# Fitting a nanobody to SepF, mutation by mutation

On the surface of SepF, a bacterial cell division protein, a helix runs into a short loop and then a strand. This patch offers a binder nonpolar side chains to lean on, an acidic group and backbone atoms for hydrogen bonding.

The SepF target: MRQSNIAPLHATKKTKSQVILSEPRVFNEAQEIGEHLRQNRAVIVNMQRMSKDQSRQMINFLSGVVFALDGTITTISQNTLLCVPNNVELAGSISNLLGEDDINHKGW

The starting nanobody: QLQLVESGGGLVQAGGSLRLSCTASGSVFSMGWFRQGPGKEREFVAYIGDFDVRPYYADSVKGRFTISRDNAKNTLYLQMNSLKSEDTAVYYCAALALGAALKRVWGKGTRVTVSS

Computed backbone of the complex, before any changes:
């Protein structure tokens, strides 16, 4: 271990953001998720344990946080959101069918 | 493709009021207002989601501005009261478009000038 105390110079520098996995049960967990976004961490939010009313509140809250932070929010499945702050580039696509259907047509 | 058209900007004296409108040509999930003052970066003003969502406001406009939307007309409003000179800016409507991974779309802006 010849440069153990200089490990940052071995290209192991941690410049990338974390992705946080969240599975909230109630809307009052929204503040913690919002704080991750304010700290420039991406969050995947699975709302499968939430009621429809609370899921709607969560989506609207997170959309507002993302909107205010100039980030991106998208659906990646029926109950799951990907929230990305401004410092993270979202590349690639899941079919427009999935994103469109999950947000507008399927009970949100 | 989604288009946003703002209207209602103009010249107003400090302490006065204006109402901005933004009409969307297609389906949107949520809408909001940003503004860009002279020599400044674009900043968030207000946001409103779909039905039954409490609006969010920048601290600088809380208590003076009210955002609302009329979904039947596909139109977003910003009621601006107690206007100050620092509210002078081009105001931009923005929306998260349905059908395109919730992509943010911008209007062309409407100019608000507040004079003393």
């Amino acid at each position: 271990m010849r440069q153990s105390n200089i490990a940052p110079l071995h290209a192991t520098k941690k410049t990338k953001s974390q992705v946080i996995l969240s599975e909230p049960r109630v809307f009052n967990e929204a503040q913690e998720i919002g704080e991750h976004l304010r700290q420039n961490r991406a969050v995947i939010v699975n709302m499968q344990r939430m009621s429809k009313d609370q899921s709607r509140q969560m989506i609207n809250f997170l959309s507002g946080v993302v909107f205010a932070l100039d980030g991106t929010i998208t659906t990646i499945s029926q109950n799951t959101l990907l929230c990305v702050p401004n410092n993270v580039e979202l590349a690639g696509s899941i079919s427009n069918l999935l994103g469109e259907d999950d947000i507008n047509h399927k009970g949100w | 493709q989604l288009q946003l058209v703002e209207s209602g900007g103009g010249l107003v004296q400090a302490g006065g009021s204006l109402r901005l409108s933004c009409t969307a040509s297609g389906s949107v999930f949520s809408m909001g207002w940003f503004r860009q003052g002279p020599g400044k970066e674009r900043e968030f003003v207000a946001y409103i989601g779909d039905f039954d969502v409490r609006p969010y406001y920048a601290d600088s406009v809380k208590g003076r501005f009210t955002i609302s939307r009329d979904n039947a007309k596909n139109t977003l409003y910003l009621q601006m009261n107690s206007l100050k000179s620092e509210d002078t800016a081009v105001y931009y409507c923005a929306a998260l478009a349905l059908g395109a991974a919730l992509k943010r779309v911008w209007g062309k802006g409407t100019r608000v000038t507040v004079s003393s």

Each trial applied script-chosen mutations to the best design so far, called the current lead. All structures and binding effects were computed, and however believable, none was measured. Numbering runs sequentially along each chain, without an antibody scheme, and residues belong to the nanobody unless assigned to SepF or the target.

## Trial 1: S30L

Ser30, in the first binding loop (CDR1), became leucine. The serine had no contacts to report, because the starting nanobody could not be placed reliably on SepF.

The mutant was a far better predicted binder and became the current lead. Leu30 rested against SepF Ser63 and Phe67, suggesting that a larger, nonpolar side chain gave the loop a foothold on the helix.

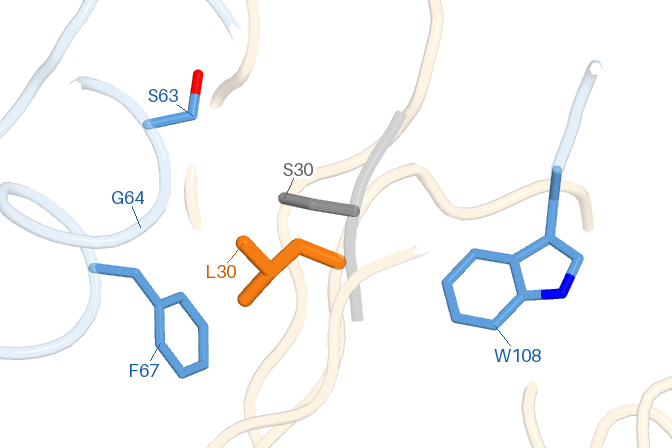
S30L beside SepF Ser63, Gly64, Phe67 and Trp108, with the old side chain gray, the new one orange and target residues blue. Only one of the repeated predictions is pictured each time, with dashes for its possible hydrogen bonds; only those that persist from model to model count as bonds in the text.

## Trial 2: G99D/A101L

Both mutations fell in CDR3, where Gly99 had no lasting contact and Ala101 only grazed SepF Ile73 and Thr74.

The pair was expected to enhance affinity and was kept. Leu101 made a backbone hydrogen bond to the target's Thr74 and leaned on its Leu97, while Asp99 found no partner. The leucine was thus the likelier contributor, though neither mutation was tested alone.

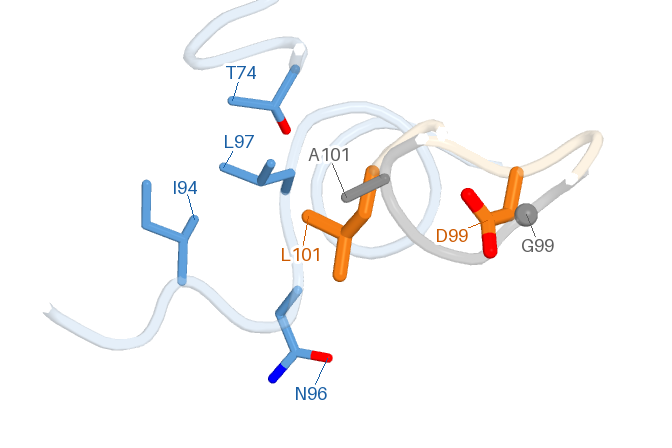
A101L and G99D with SepF Thr74, Ile94, Asn96 and Leu97.

## Trial 3: Y47L/L102Y

Tyr47, at the edge of CDR2, covered SepF Gly64, Phe67 and Ala68, while Leu102 in CDR3 met the target's Ile73.

Exchanging their side chains left predicted affinity about the same, and the current lead stayed. Leu47 lost only SepF Ala68, Tyr102 still reached SepF Ile73, and Trp106 came against SepF Asp70. Both positions apparently accepted another bulky side chain.

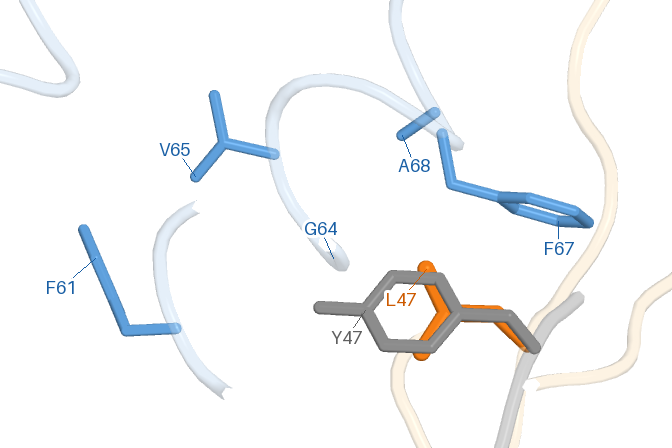
Y47L near SepF Gly64, Phe67 and Ala68.

## Trial 4: F29M

Methionine replaced Phe29, whose ring lay across Ile59, Asn60 and Ser63 of the target helix.

The result was a comparable predicted binder and was not adopted. Met29 merely brushed the same residues, which implied that the ring's closer fit had contributed little.

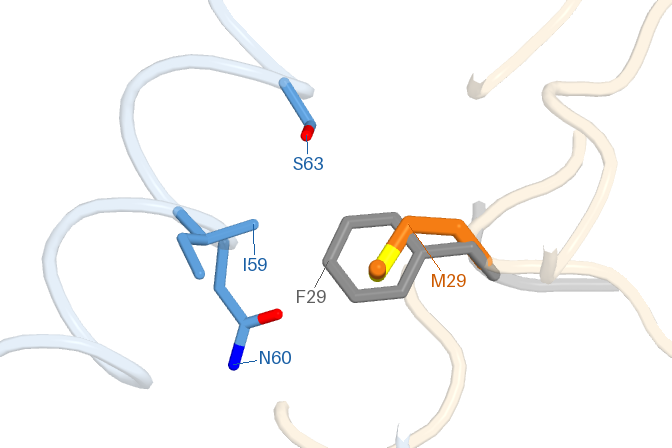
F29M beside SepF Ile59, Asn60 and Ser63.

## Trial 5: F29L/L101Y/R104M

Phe29 on the helix changed along with Leu101, which engaged SepF Thr74 and Leu97, and Arg104. That CDR3 arginine formed a salt bridge with the target's Asp70, lay against its Phe67 and hydrogen-bonded to the backbone of its Phe67 and Gly71.

This combination was expected to be a weaker binder and was dropped. Leu29 touched the helix lightly, and Tyr101 met SepF Thr75 and Ile94 instead of its former partners. Met104 kept only the packing against SepF Phe67. Losing the charge pair was a plausible cause, although the bond to SepF Thr74 also vanished.

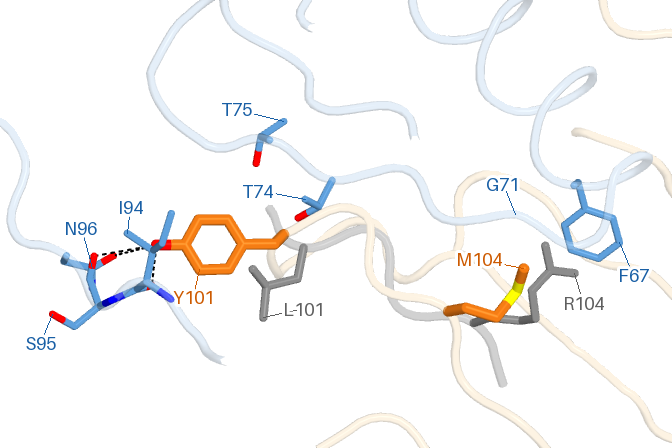
L101Y and R104M with SepF Phe67, Gly71, Thr74, Thr75 and Ile94.

## Trial 6: G32A/L102G/R104G

Gly32, just within reach of SepF Phe67, gained a methyl group. Glycine replaced both Leu102, on the target's Ile73, and Arg104, the partner of its Asp70.

The variant was a far poorer predicted binder, with no dependable placement, and was discarded. Stripping two interface side chains probably removed grip and loosened CDR3, though the alanine may have contributed.

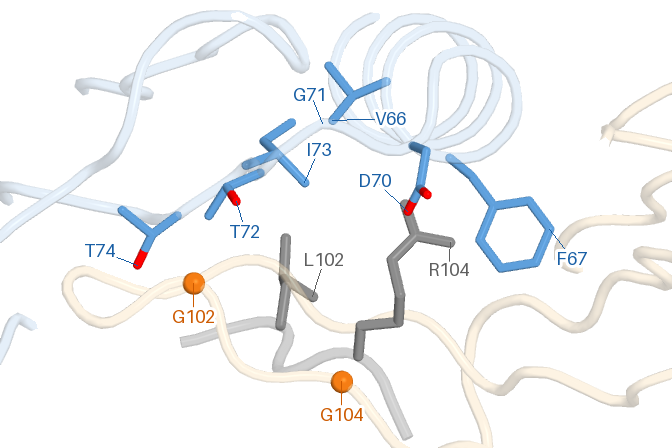
R104G and L102G overlaid on the current lead's pose, near SepF Phe67, Asp70, Gly71 and Ile73.

## Trial 7: L30Y/D52L

Leu30, seated on SepF Ser63 and Phe67, became tyrosine. Asp52 in CDR2, which skimmed the target's Asn60, became leucine.

These mutations were expected to reduce affinity sharply and were rejected. No reliable complex remained to inspect. Tyrosine may have been too large for the space against the helix, but its effect could not be separated from that of D52L.

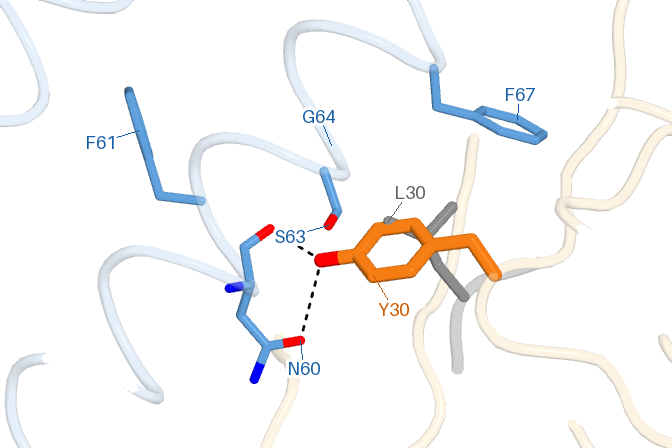
L30Y with SepF Asn60, Ser63, Gly64 and Phe67.

## Trial 8: A100Y/L102H

Both mutated residues faced the target strand, where Ala100 hydrogen-bonded through its backbone to SepF Thr75 and Leu102 pressed on SepF Ile73.

A poorer predicted binder resulted, leaving the current lead in place. The nanobody shifted, with His102 pairing backbone to backbone with SepF Ile73 and Tyr100 only grazing SepF Glu100. Phe29, Phe44 and Leu101 each lost an interaction, so the new bond seemingly failed to repay the wider disruption.

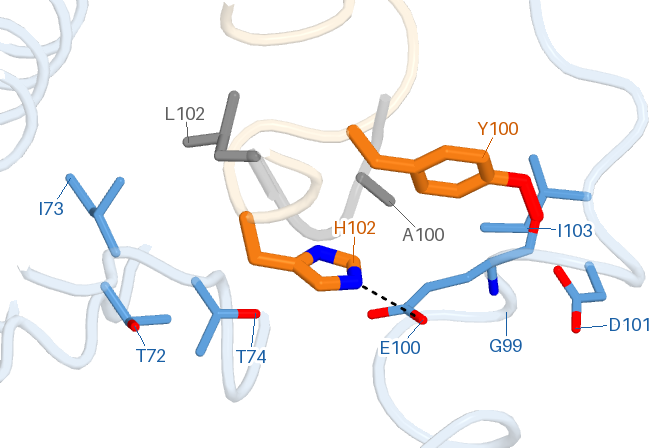
L102H and A100Y near SepF Ile73, Thr74 and Glu100.

## Trial 9: F29P/L96F

Proline replaced Phe29, which touched SepF Ile59, Asn60 and Ser63. Phenylalanine replaced Leu96, a CDR3 residue resting on SepF Ser63 and Phe67.

The double mutant was expected to be a weaker binder and was set aside. Phe96 additionally reached SepF Ile73, but Pro29 held no contact and Leu101 lost its bond to SepF Thr74. Proline may have distorted CDR1, or the larger ring may have displaced CDR3.

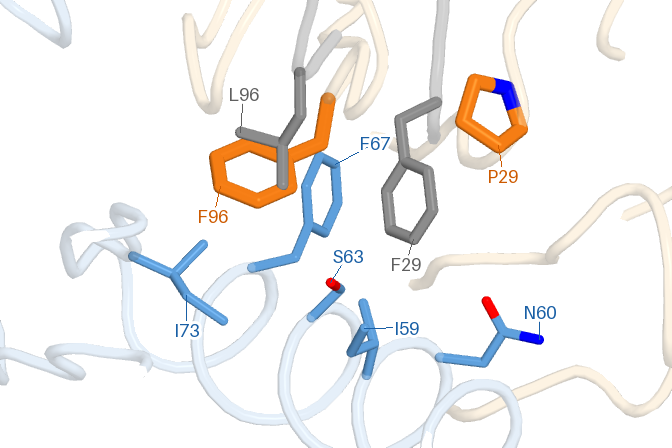
L96F and F29P with SepF Ile59, Asn60, Ser63, Phe67 and Ile73.

## Trial 10: F51Y/R104K

Phe51 in CDR2, lying against SepF Arg56, Gln57 and Asn60, acquired a hydroxyl group. Arg104, which engaged the target's Phe67, Asp70 and Gly71, became lysine.

This was a better predicted binder and took over as the current lead. Tyr51 settled against SepF Asn60 and Trp108. Lys104 preserved the salt bridge and the bond to SepF Gly71, suggesting that either positive side chain suited the target loop. Which mutation drove the gain remained unresolved.

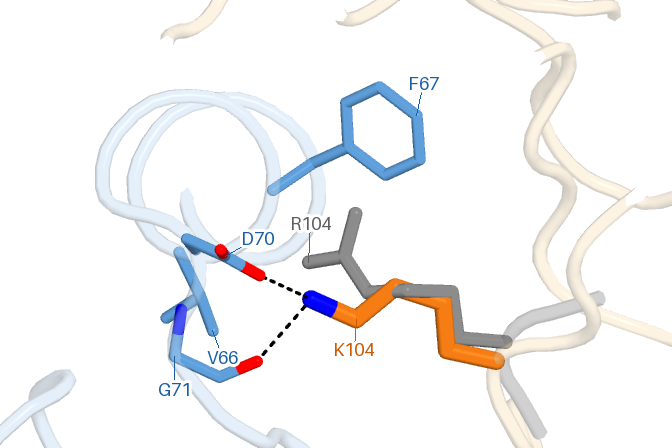
R104K beside SepF Val66, Phe67, Asp70 and Gly71.

## Trial 11: D52N/L98I/A100E

Of these positions, only Leu98 in CDR3 had a persistent contact in the current lead, with SepF Lys106.

Expected affinity was essentially unchanged, and nothing was carried forward. Asn52, Ile98 and Glu100 all lacked a steady partner, so the contact with the target lysine looked dispensable.

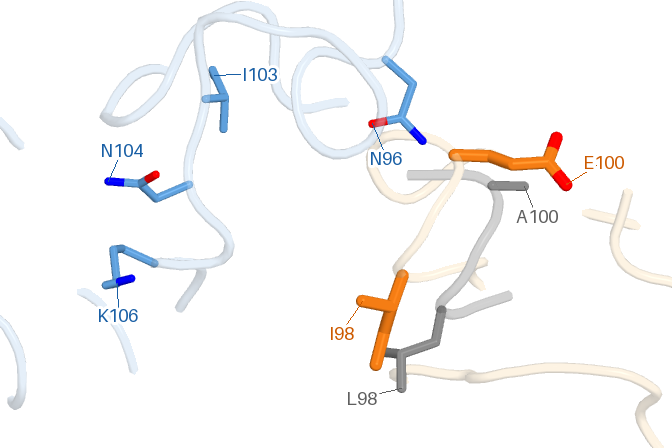
L98I and A100E with SepF Asn96, Ile103, Asn104 and Lys106.

## Trial 12: F29L/L98I

Leucine replaced Phe29, which now touched SepF Trp108 as well as the helix. Isoleucine replaced Leu98, next to SepF Lys106.

The variant was neither a better nor a poorer predicted binder, so the current lead stood. Leu29 made only glancing contacts and Ile98 no stable ones, while Leu96 picked up SepF Ser63. Snug packing at 29 and 98 again seemed optional.

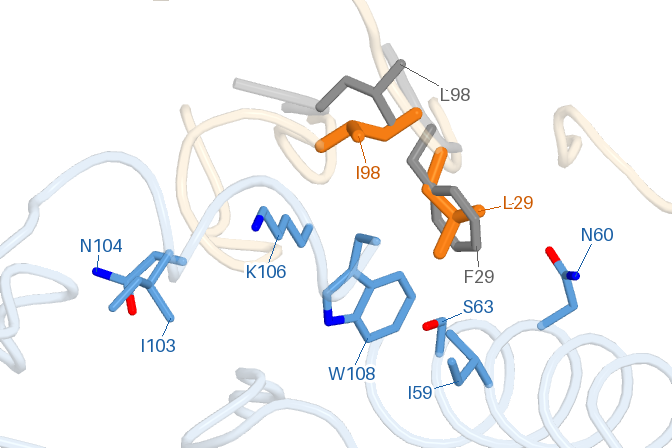
F29L and L98I near SepF Ile59, Asn60, Ser63, Lys106 and Trp108.

## Trial 13: F29L/G49Q/R54K/L98I

The same two mutations returned with changes at Gly49 and Arg54 in CDR2, neither of which had consistently touched SepF.

Together, the four were expected to enhance affinity, and all were retained. Leu29 and Ile98 behaved much as before, and Lys54 stayed unengaged. Gln49, however, lay against SepF Asn60 and hydrogen-bonded to its backbone. Comparison with trial 12 pointed to the CDR2 pair, most plausibly because glutamine's long polar side chain spanned a gap that glycine could not.

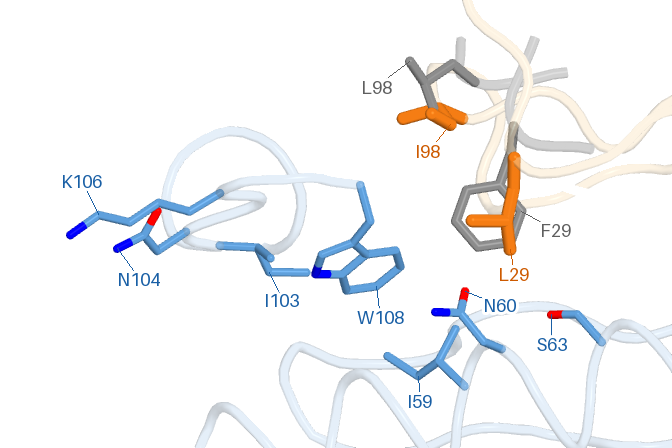
F29L and L98I with SepF Ile59, Asn60, Ser63, Lys106 and Trp108.

## Trial 14: D50T/D52N/L96I

Asp50 and Asp52, both without regular target contacts, lost their charges. Leu96, on SepF Ser63 and Phe67, became isoleucine.

Predicted binding hardly moved, and the mutations were left behind. Ile96 held only the target's Phe67. Elsewhere, Leu29 and Tyr51 gained packing against SepF Trp108, and Tyr47 against SepF Ala68, perhaps balancing that loss.

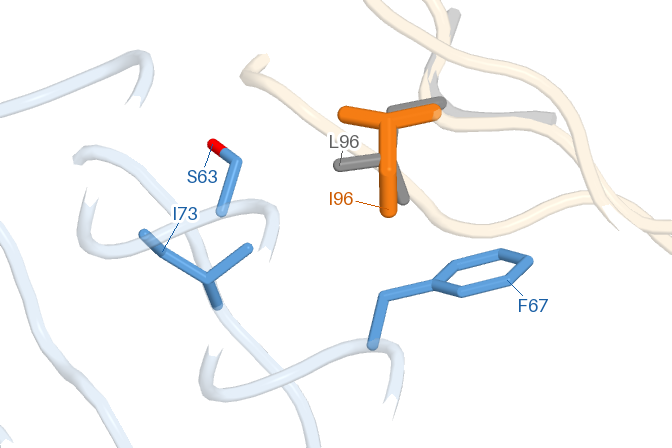
L96I beside SepF Ser63, Phe67 and Ile73.

## Trial 15: V28T/L96I

The helix-facing Leu96 again became isoleucine, this time alongside threonine in place of Val28, a CDR1 residue with no steady partner.

This too was a similar predicted binder and was not kept. Thr28 stayed unengaged and Ile96 again gave up SepF Ser63, while Tyr47 reached SepF Ala68 and Ala100 bonded to SepF Thr75. Position 96 appeared to tolerate either branched shape.

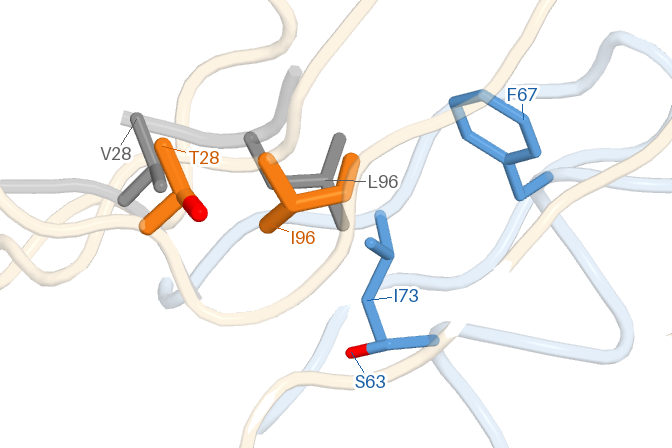
L96I and V28T with SepF Ser63, Phe67 and Ile73.

## Trial 16: D50T/D52N/A97D

The two CDR2 aspartates were neutralized again, while Ala97 in CDR3 became aspartate. None of the three had held a target contact.

The variant was expected to be a stronger binder and became the current lead. The new side chains made no lasting contacts either, so the interface did not explain the gain. Trial 14 hinted that A97D mattered, but it was never tested alone.

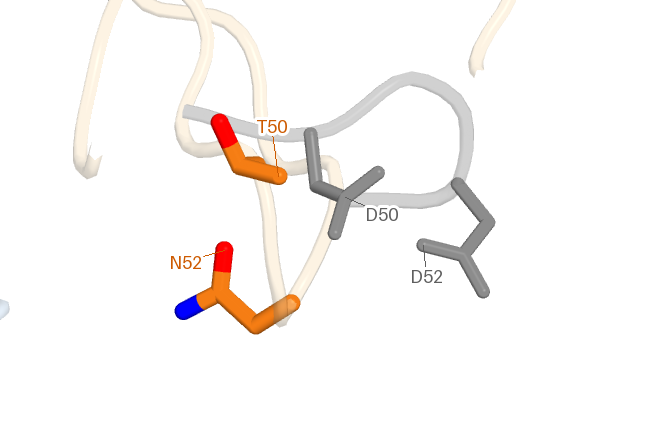
D50T and D52N, with no SepF residue close enough to be drawn.

## Trial 17: L30I/K104L

Isoleucine replaced Leu30 on SepF Ser63 and Phe67. Leucine replaced Lys104, which touched the target's Phe67 and bonded to its Asp70 and Gly71.

The pair was expected to reduce affinity and was dropped. Ile30 kept both partners, but Leu104 retained only SepF Phe67, and Gln49 lost its packing against SepF Asn60. As in trial 5, the likeliest problem was a nonpolar side chain unable to pair with the acidic loop.

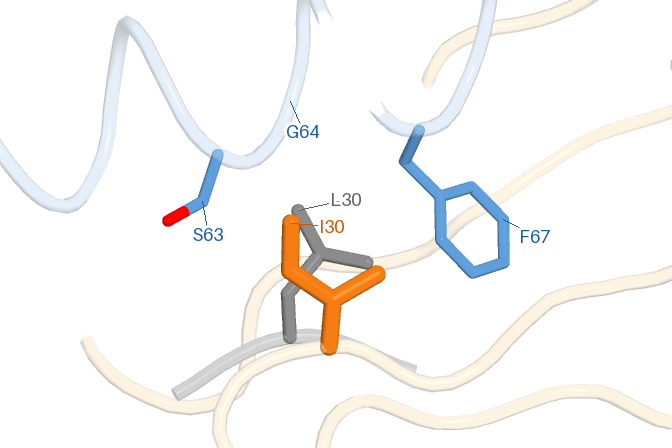
L30I beside SepF Ser63, Gly64 and Phe67.

## Trial 18: I98M/L102I

Ile98, which had no stable contact, became methionine, and Leu102, on SepF Ile73, became isoleucine.

This was a poorer predicted binder, and the current lead remained. Met98 found no partner and Ile102 still met SepF Ile73. However, Leu101 lost its backbone pairing with SepF Thr75, and contacts along the helix were reshuffled. Isoleucine branches closer to the backbone than leucine and may have nudged CDR3 out of alignment.

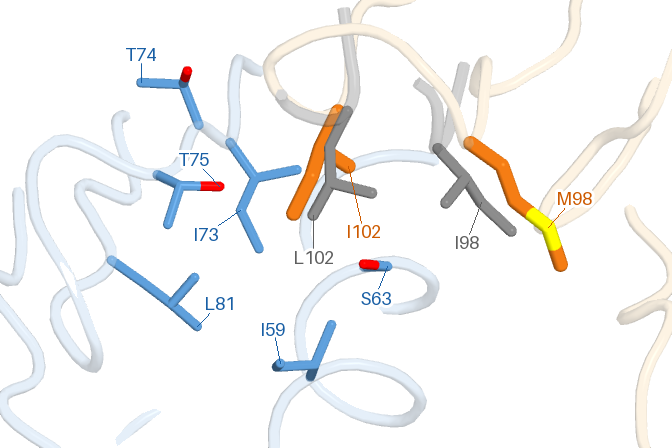
L102I and I98M near SepF Ile73, Thr74, Thr75 and Leu81.

## The final design

The best design overall came from trial 16 and was a far better predicted binder than the start, with a confidently modelled interface. It carried F29L/S30L/G49Q/D50T/F51Y/D52N/R54K/A97D/L98I/G99D/A101L/R104K.

Its sequence: QLQLVESGGGLVQAGGSLRLSCTASGSVLLMGWFRQGPGKEREFVAYIQTYNVKPYYADSVKGRFTISRDNAKNTLYLQMNSLKSEDTAVYYCAALDIDALLKKVWGKGTRVTVSS

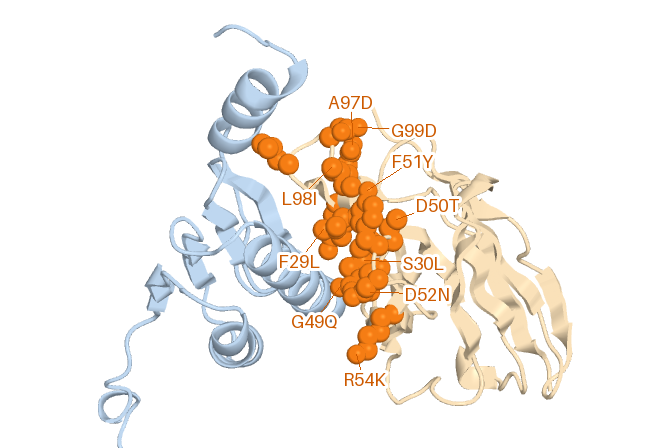
The final complex, with SepF pale blue, the nanobody pale orange and side chains that differ from the start as orange spheres.

## What SepF wanted from a binder

The predictions favored a nonpolar cradle around SepF Phe67, built from Leu30, Phe34, Phe44, Tyr47, Ala94 and Leu96. Leucine at 30 had the clearest support, as the only predicted gain traced to a single mutation. Farther along the helix, Gln49 supplied a polar link to SepF Asn60.

At the target loop, they favored positive charge, with Arg42 and a lysine or arginine at 104 facing SepF Asp70. Along the strand, they favored leucines at 101 and 102, the first bonding through its backbone to SepF Thr74 and Thr75, the second covering SepF Ile73.

Positions 29, 47, 96 and 98 accepted some hydrophobic substitutions. The warnings all came from combined mutations and were therefore less certain: the predictions disfavored an uncharged residue at 104, tyrosine at 30, proline at 29, and CDR3 changes that broke Leu101's backbone bonds to the target strand.